User: A proline in a surface loop stands out at this site on FliL, a flagellar protein from Pirellulaceae. How does a 66-residue minibinder meet it?

The target, possibly one domain of the protein: MLLIGVTSGCGTPHVQAEKDAKDMPDALVPVEVDLGKFDCTIPNPKTNSTILVDFHAFIKLPRYKSYELEPILKSHENRFRHDIVMRIRKFNRTALNEPDLTQLREALKASIDELLPENKIEMIGFYSFQFVEE

The starting binder: SFLEEFYRHVREQYFDVLREYQAVAAQGSSAASRRELRRLRKILAQYEYRLRELRRMIEEERQQQQ

Here is the predicted structure of the unmutated complex.
Amino acid sequence: MLLIGVTSGCGTPHVQAEKDAKDMPDALVPVEVDLGKFDCTIPNPKTNSTILVDFHAFIKLPRYKSYELEPILKSHENRFRHDIVMRIRKFNRTALNEPDLTQLREALKASIDELLPENKIEMIGFYSFQFVEE
Amino acid sequence: SFLEEFYRHVREQYFDVLREYQAVAAQGSSAASRRELRRLRKILAQYEYRLRELRRMIEEERQQQQ
Repeated sequence: MLLIGVTSGCGTPHVQAEKDAKDMPDALVPVEVDLGKFDCTIPNPKTNSTILVDFHAFIKLPRYKSYELEPILKSHENRFRHDIVMRIRKFNRTALNEPDLTQLREALKASIDELLPENKIEMIGFYSFQFVEE
Repeated sequence: SFLEEFYRHVREQYFDVLREYQAVAAQGSSAASRRELRRLRKILAQYEYRLRELRRMIEEERQQQQ
């Protein structure tokens, strides 16, 4: 009876479901790098209005590349953020309505390419994205 | 696939906004709260549109792979 208490911890309390992880070397495991939150305004001269865009972006890339990219992003943060805002100010409502945000993802990629051309980015995604027109 | 992963992130974003909507609704019915709820409803509609379109694109991708 008391042996039940002894064996209750012998179950694998956190058998990592990562056993179906591909036995990948840690350096190659994809990781997310936070690009930060952005808010910007885009004039819409056709409707004489302004689009307010807010998003929080991330990228996925192999861990060994994240070690290379993260310091560069930190050291060039103001330039990187300014470049993104300048690219987005050229967008229209159609680009912002793209279901997969192709143009926005391409703009983010282009700015990162200038900082680290061989970045091995596998995906660009978002933790949040919205826009309103006023 | 990229679209499937992107879709899962958009779905998480949608639920985050929905939680924000519920939190504001719980604060009571002030004029400020009602204005914020109307704003959040528009954002929720954007996410619903995006999720619907992404599901359609994923289904099309799967059929093309058949």

Advisor: The binder's second helix lies against that proline, the target's Pro99, and reaches the strand around Phe131. Its first helix meets the target's Asp100, Met123 and Phe126. Every structure and every rise or fall in binding here is a computed prediction, unconfirmed by measurement. Each mutant is built on, and compared with, the best design so far, called the reference.

User: What do F6D and I43M do together?

Advisor: The binder's Phe6 nestles among the target's Asp100, Leu101, Arg105, Met123 and Phe126, while Ile43 rests on Gln130. The pair is predicted to be very harmful, and no reliable binding pose emerges. Aspartate may be repelled by Asp100, but either substitution could be responsible.

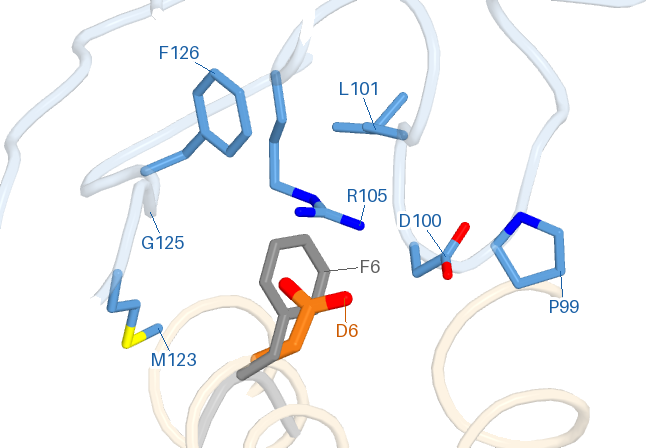
F6D overlaid on the earlier pose near Asp100, Arg105 and Phe126, with the old side chain gray, the new one orange and target residues blue. Throughout, dashed lines are the polar contacts of just the one model drawn; the text follows the consensus of the predictions, so the two can differ.

User: And F6Y, which keeps a ring among those same neighbours?

Advisor: Computed binding goes up, and this mutant becomes the reference. Tyr6 still contacts the target's Asp100, Met123 and Phe126, and adds a hydrogen bond to the Asp100 backbone. That bond plausibly outweighs the lost contacts with Leu101 and Arg105.

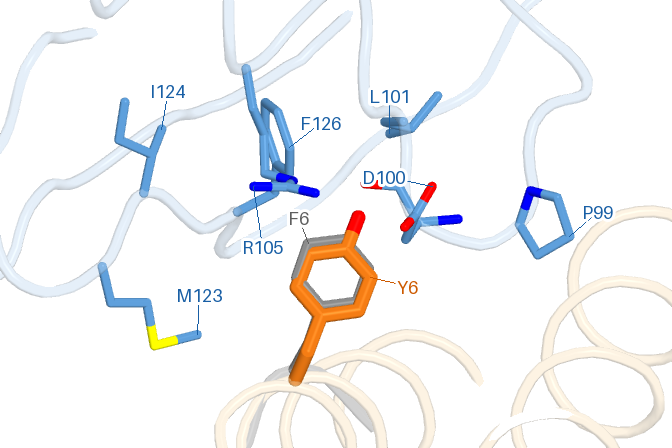
F6Y beside the target's Asp100, Met123 and Phe126.

User: What about Y47I with E53M?

Advisor: The binder's Tyr47 hydrogen-bonds to the target's Phe129 backbone, and Glu53 leans on Pro99. The pair is predicted to be helpful and is carried forward. Ile47 has no stable target contact, while Met53 stays on Pro99. The binder's Gln13 switches from the Phe126 backbone to that of Phe129, and Tyr6 loses its hydrogen bond. Methionine may suit the nonpolar proline ring better than glutamate, though neither substitution is tested alone.

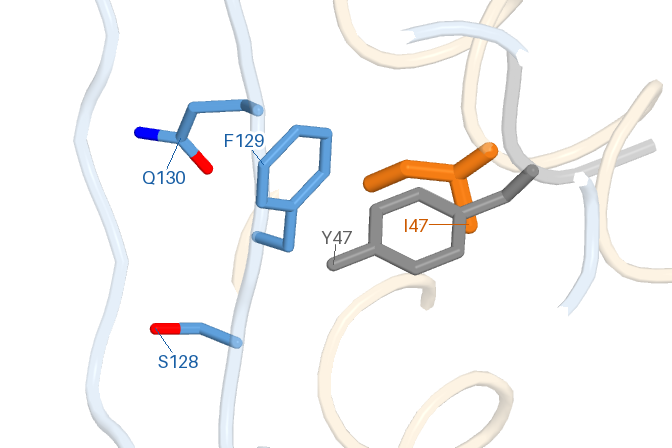
Y47I near the target's Ser128, Phe129 and Gln130.

User: Gln13 now touches the target's Ser128 and hydrogen-bonds to Gln130 and the Phe129 backbone. How does Q13H fare?

Advisor: Computed binding goes up, making this the reference. His13 gives up the backbone bond but keeps the Ser128 contact and the Gln130 bond, and also packs against Gln130. A flat, polar ring may fit this strand more snugly than a flexible amide.

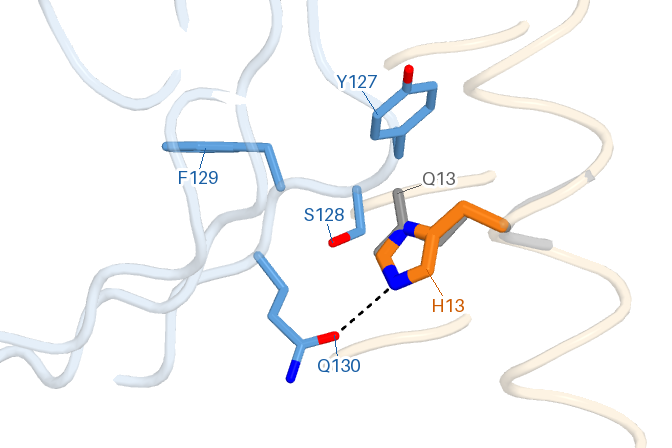
Q13H with the target's Ser128, Phe129 and Gln130.

User: Neither Val10 nor Glu12 in the binder has a lasting target contact. What follows from V10A with E12A?

Advisor: Computed binding goes down sharply. The alanines make no lasting contact either, so the interface contacts do not explain it. One of the original residues may support the binder's own fold.

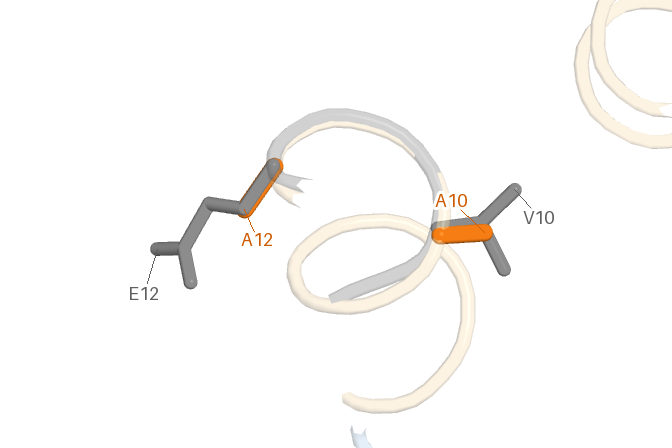
V10A and E12A, with no target residue near enough to draw.

User: Phe15 also lacks a stable target contact. What about F15L?

Advisor: It is predicted to be harmless, with no clear gain, so the reference keeps Phe15. Leucine likewise stays off the target, and presumably serves as a similar hydrophobic filler.

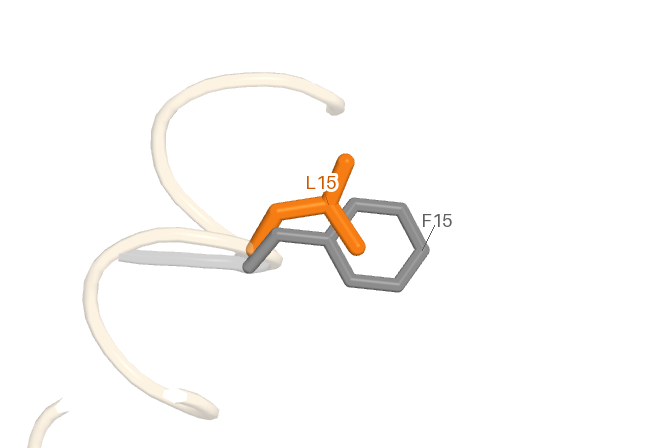
F15L, with no target residue close enough to show.

User: What happens with F2V and H9T?

Advisor: The binder's Phe2 lies against the target's Arg105 and Met123, and His9 against Phe58 and Tyr127. This mutant is predicted to be very harmful. Val2 only grazes Glu122 and Met123, while Thr9 trades its aromatic neighbours for a hydrogen bond to the Phe126 backbone. Smaller side chains probably cover this face poorly, though their shares of the loss are unknown.

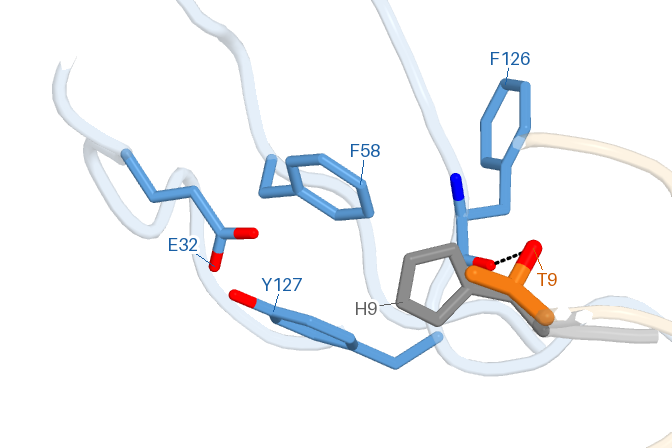
H9T among the target's Phe58, Phe126 and Tyr127.

User: The binder's Gln46 contacts Gln130 and Phe131 on the target and hydrogen-bonds to the Phe131 backbone. What does Q46H do?

Advisor: Computed binding goes down a long way. His46 still touches Phe131 and finds a hydrogen bond to the target's Arg93, but loses the backbone bond and the Gln130 contact. The rigid ring may fit this spot less well than an amide.

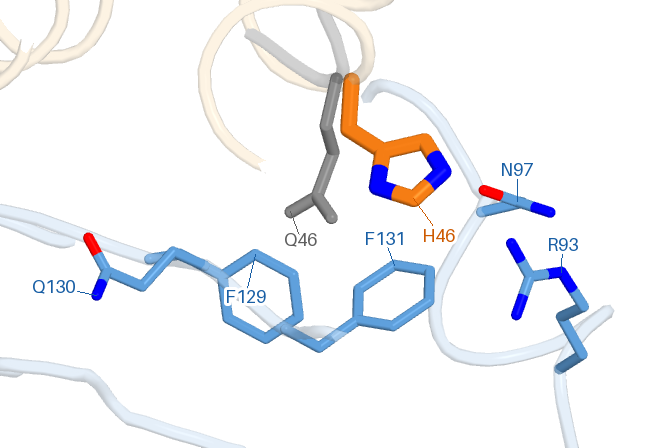
Q46H near the target's Arg93, Asn97 and Phe131.

User: And L3Q together with Y6R?

Advisor: The binder's Leu3 just brushes the target's Asp100, and Tyr6 rests on Asp100 and Phe126. The combination is predicted to be severely harmful, leaving no trustworthy pose. Arginine might clash in charge with the target's Arg105, or glutamine might weaken the binder's hydrophobic packing.

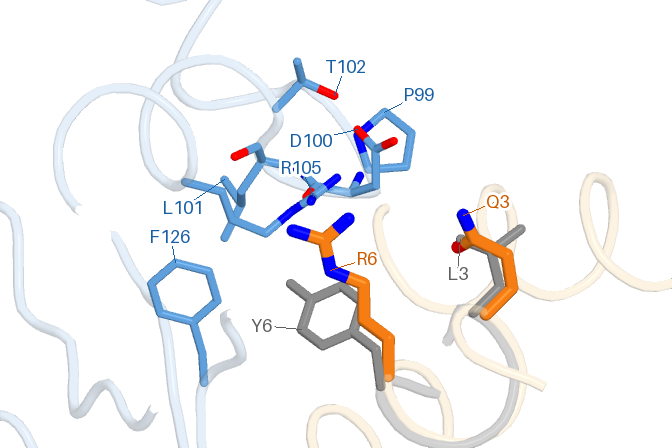
Y6R and L3Q overlaid on the earlier pose near the target's Asp100, Arg105 and Phe126.

User: How about Y6I with I43L?

Advisor: Tyr6 has those same partners, and Ile43 now sits on the target's Gln130 and Val132. Computed binding goes down steeply. The binder adopts a different pose, in which neither new residue holds a target contact. Leucine branches differently from isoleucine and may fit the strand poorly, but this pair cannot establish that.

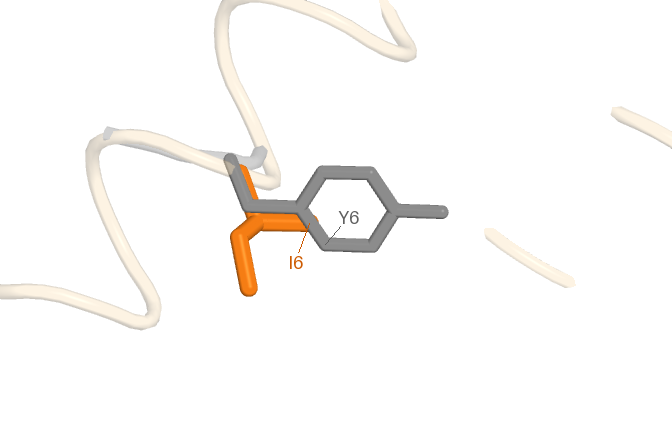
Y6I with the old binder laid onto the new pose and no target residue near enough to draw.

User: What if I43E alone replaces that isoleucine on Gln130 and Val132?

Advisor: It is predicted to be very harmful, and no dependable pose is found. A charged group probably pays heavily for shedding water against the nonpolar Val132.

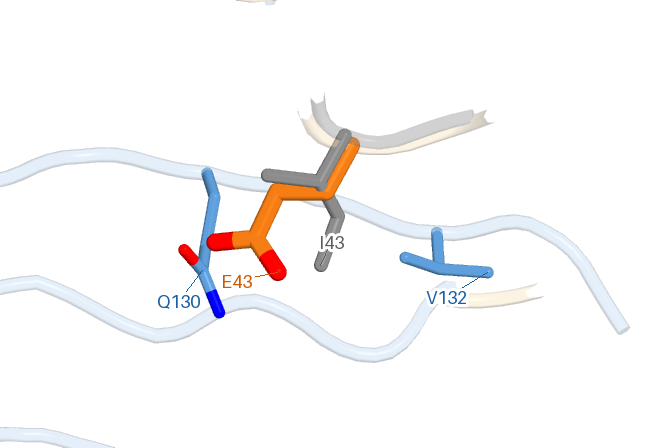
I43E overlaid on the earlier pose beside the target's Gln130 and Val132.

User: The binder's Met57 reaches the target's Pro99 and Asp100. What comes of M57V?

Advisor: Computed binding goes down. Val57 makes no consistent contact with the target, probably because it is too short to reach the loop.

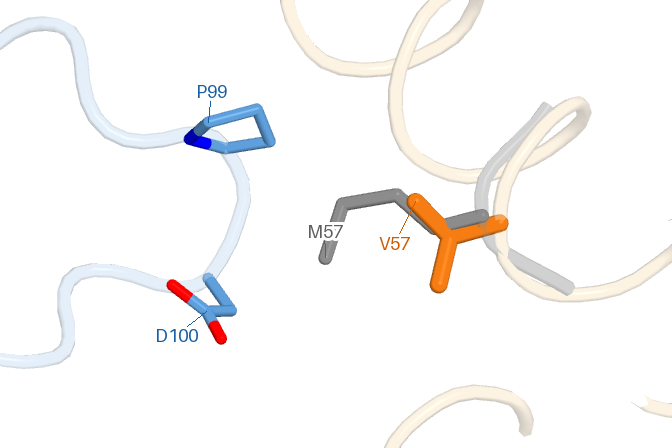
M57V near the target's Pro99 and Asp100.

User: What do R50L and L54M bring?

Advisor: The binder's Arg50 hydrogen-bonds to the target backbone at Leu96, Glu98 and Pro99, and lies against Pro99, Leu101 and Phe129. Leu54 also touches Pro99. The pair is predicted to be highly harmful, with no credible pose. Leucine cannot donate arginine's side-chain hydrogen bonds, a likely cause, although L54M may contribute.

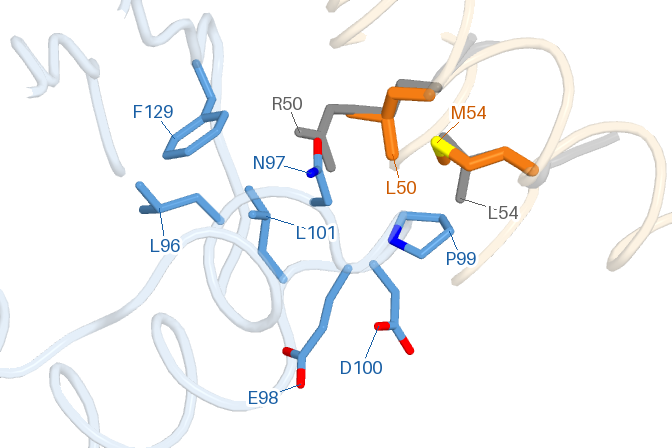
R50L and L54M overlaid on the earlier pose at the target's loop, from Leu96 to Leu101.

User: And H9L with R50V, given His9 on Phe58 and Tyr127 and Arg50 on that same loop?

Advisor: Computed binding goes down drastically, again without a reliable pose. Both mutants lacking Arg50 behave alike, suggesting that it anchors the loop through the backbone carbonyls. Each carries another substitution, however, so its role remains an inference.

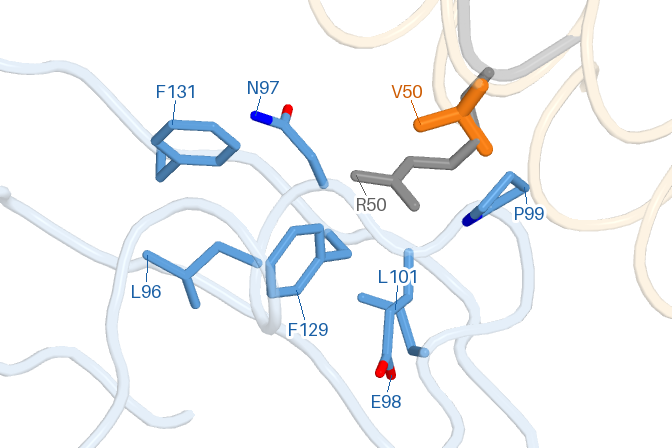
R50V overlaid on the earlier pose near the target's Leu96, Glu98, Pro99 and Phe129.

User: What about Y6T with Q46N?

Advisor: Tyr6 contacts the target's Asp100 and Phe126, while Gln46 touches Gln130 and bonds to the Phe131 backbone. The pair is predicted to be helpful and becomes the reference. Thr6 has no stable target contact, so a ring there is evidently dispensable. Asn46 stays against Phe131 and hydrogen-bonds to the target's Asn97 instead, and the binder's Lys42 gains contact with Val132. The shorter amide may seat the second helix better, but the credit cannot be divided.

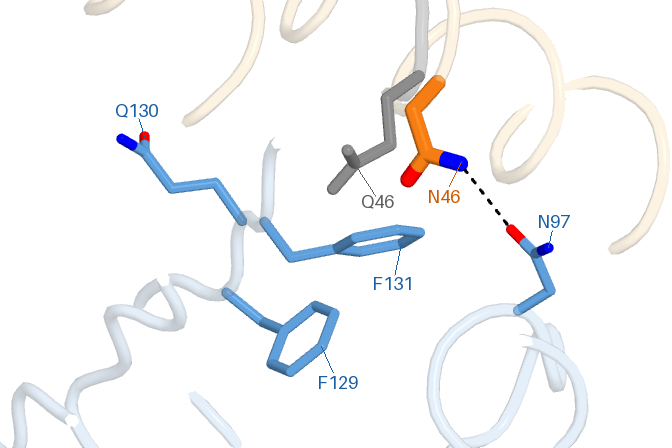
Q46N among the target's Asn97, Gln130 and Phe131.

User: How does E5L with N46V turn out?

Advisor: The binder's Glu5 forms a salt bridge with the target's Lys60 and touches Met123, though it sits near the like-charged Glu32. Asn46 has its bond to Asn97. Computed binding goes down markedly. Leu5 and Val46 retain contact with Met123 and Phe131 respectively, but both polar links vanish, and Arg50 swaps its Leu96 and Glu98 backbone bonds for a bond to Pro99. Any of these losses could matter.

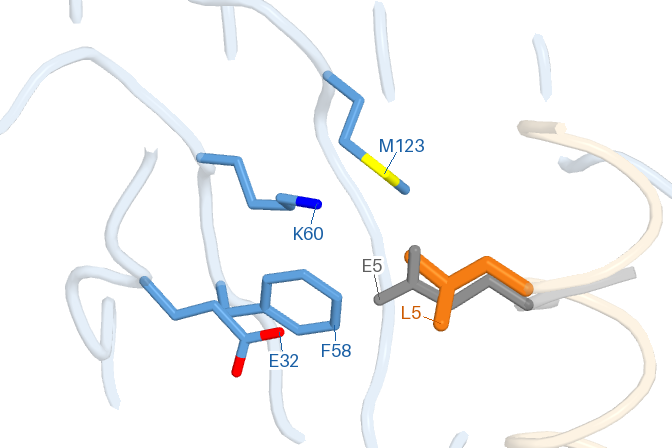
E5L beside the target's Glu32, Lys60 and Met123.

User: The binder's Val17 only skims the target's Gln130. What does V17I do?

Advisor: It is predicted to be harmless, leaving binding about level, and Val17 stays. Isoleucine also just skims Gln130, so the extra carbon apparently adds little.

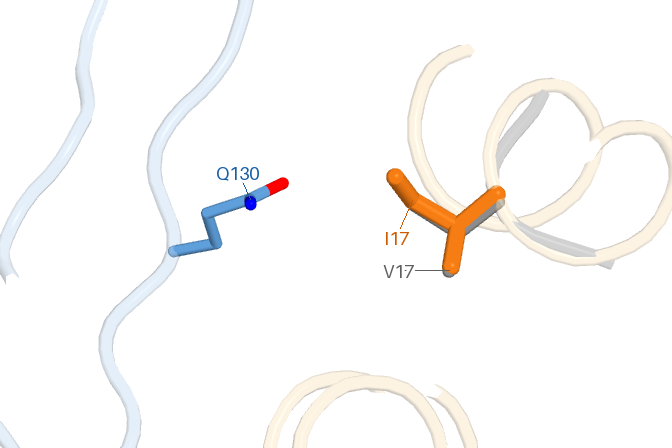
V17I near the target's Gln130.

User: And I43S, at the isoleucine resting on Gln130 and Val132?

Advisor: This is predicted to be strongly harmful. Ser43 hardly reaches either target residue, and the binder's Arg39 loses its contact with Val132. Together with I43E, this suggests the spot needs nonpolar bulk.

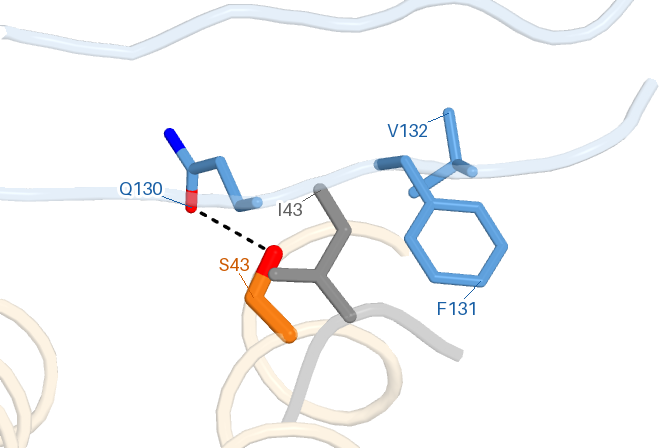
I43S beside the target's Gln130, Phe131 and Val132.

User: Which design comes out best overall?

Advisor: The reference carrying F6T, Q13H, Q46N, Y47I and E53M. It has a confidently modelled interface and is predicted to bind far better than the start.

Its sequence: SFLEETYRHVREHYFDVLREYQAVAAQGSSAASRRELRRLRKILANIEYRLRMLRRMIEEERQQQQ

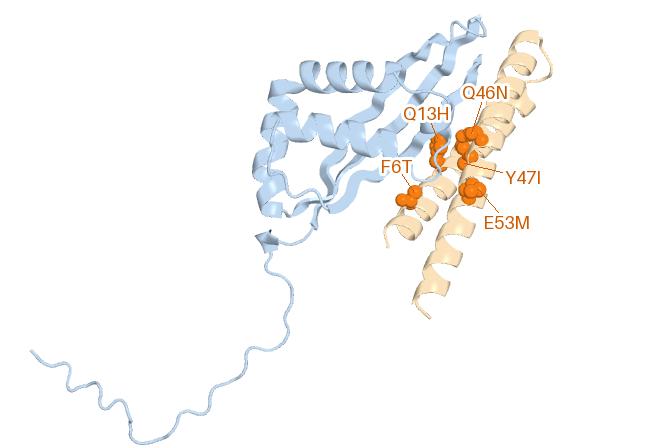
The final complex, with the target pale blue, the binder pale orange and side chains that differ from the start as orange spheres.

User: So what does this target want from a binder?

Advisor: At the target's Pro99 loop, the predictions favor Arg50 bonding to the backbone, with nonpolar Met53, Leu54 and a long Met57 covering the proline. Along the target's strand, they favor Ile43 on Gln130 and Val132, His13 on Ser128 and Gln130, and an amide at position 46 against Phe131, with asparagine reaching Asn97.

On the first helix, they favor keeping Phe2 on Arg105 and Met123, Glu5 paired with Lys60, and His9 on Phe58 and Tyr127, although that evidence comes from paired substitutions. Position 6 can take a ring or threonine, while positions 15 and 17 tolerate the similar hydrophobic residues tried.

The predictions disfavor a charged or small polar residue at 43, histidine at 46 and a short side chain at 57. With less certainty about the cause, they also disfavor replacing Arg50, placing a charge at 6, or trimming Val10 and Glu12 together, even though neither holds a target contact.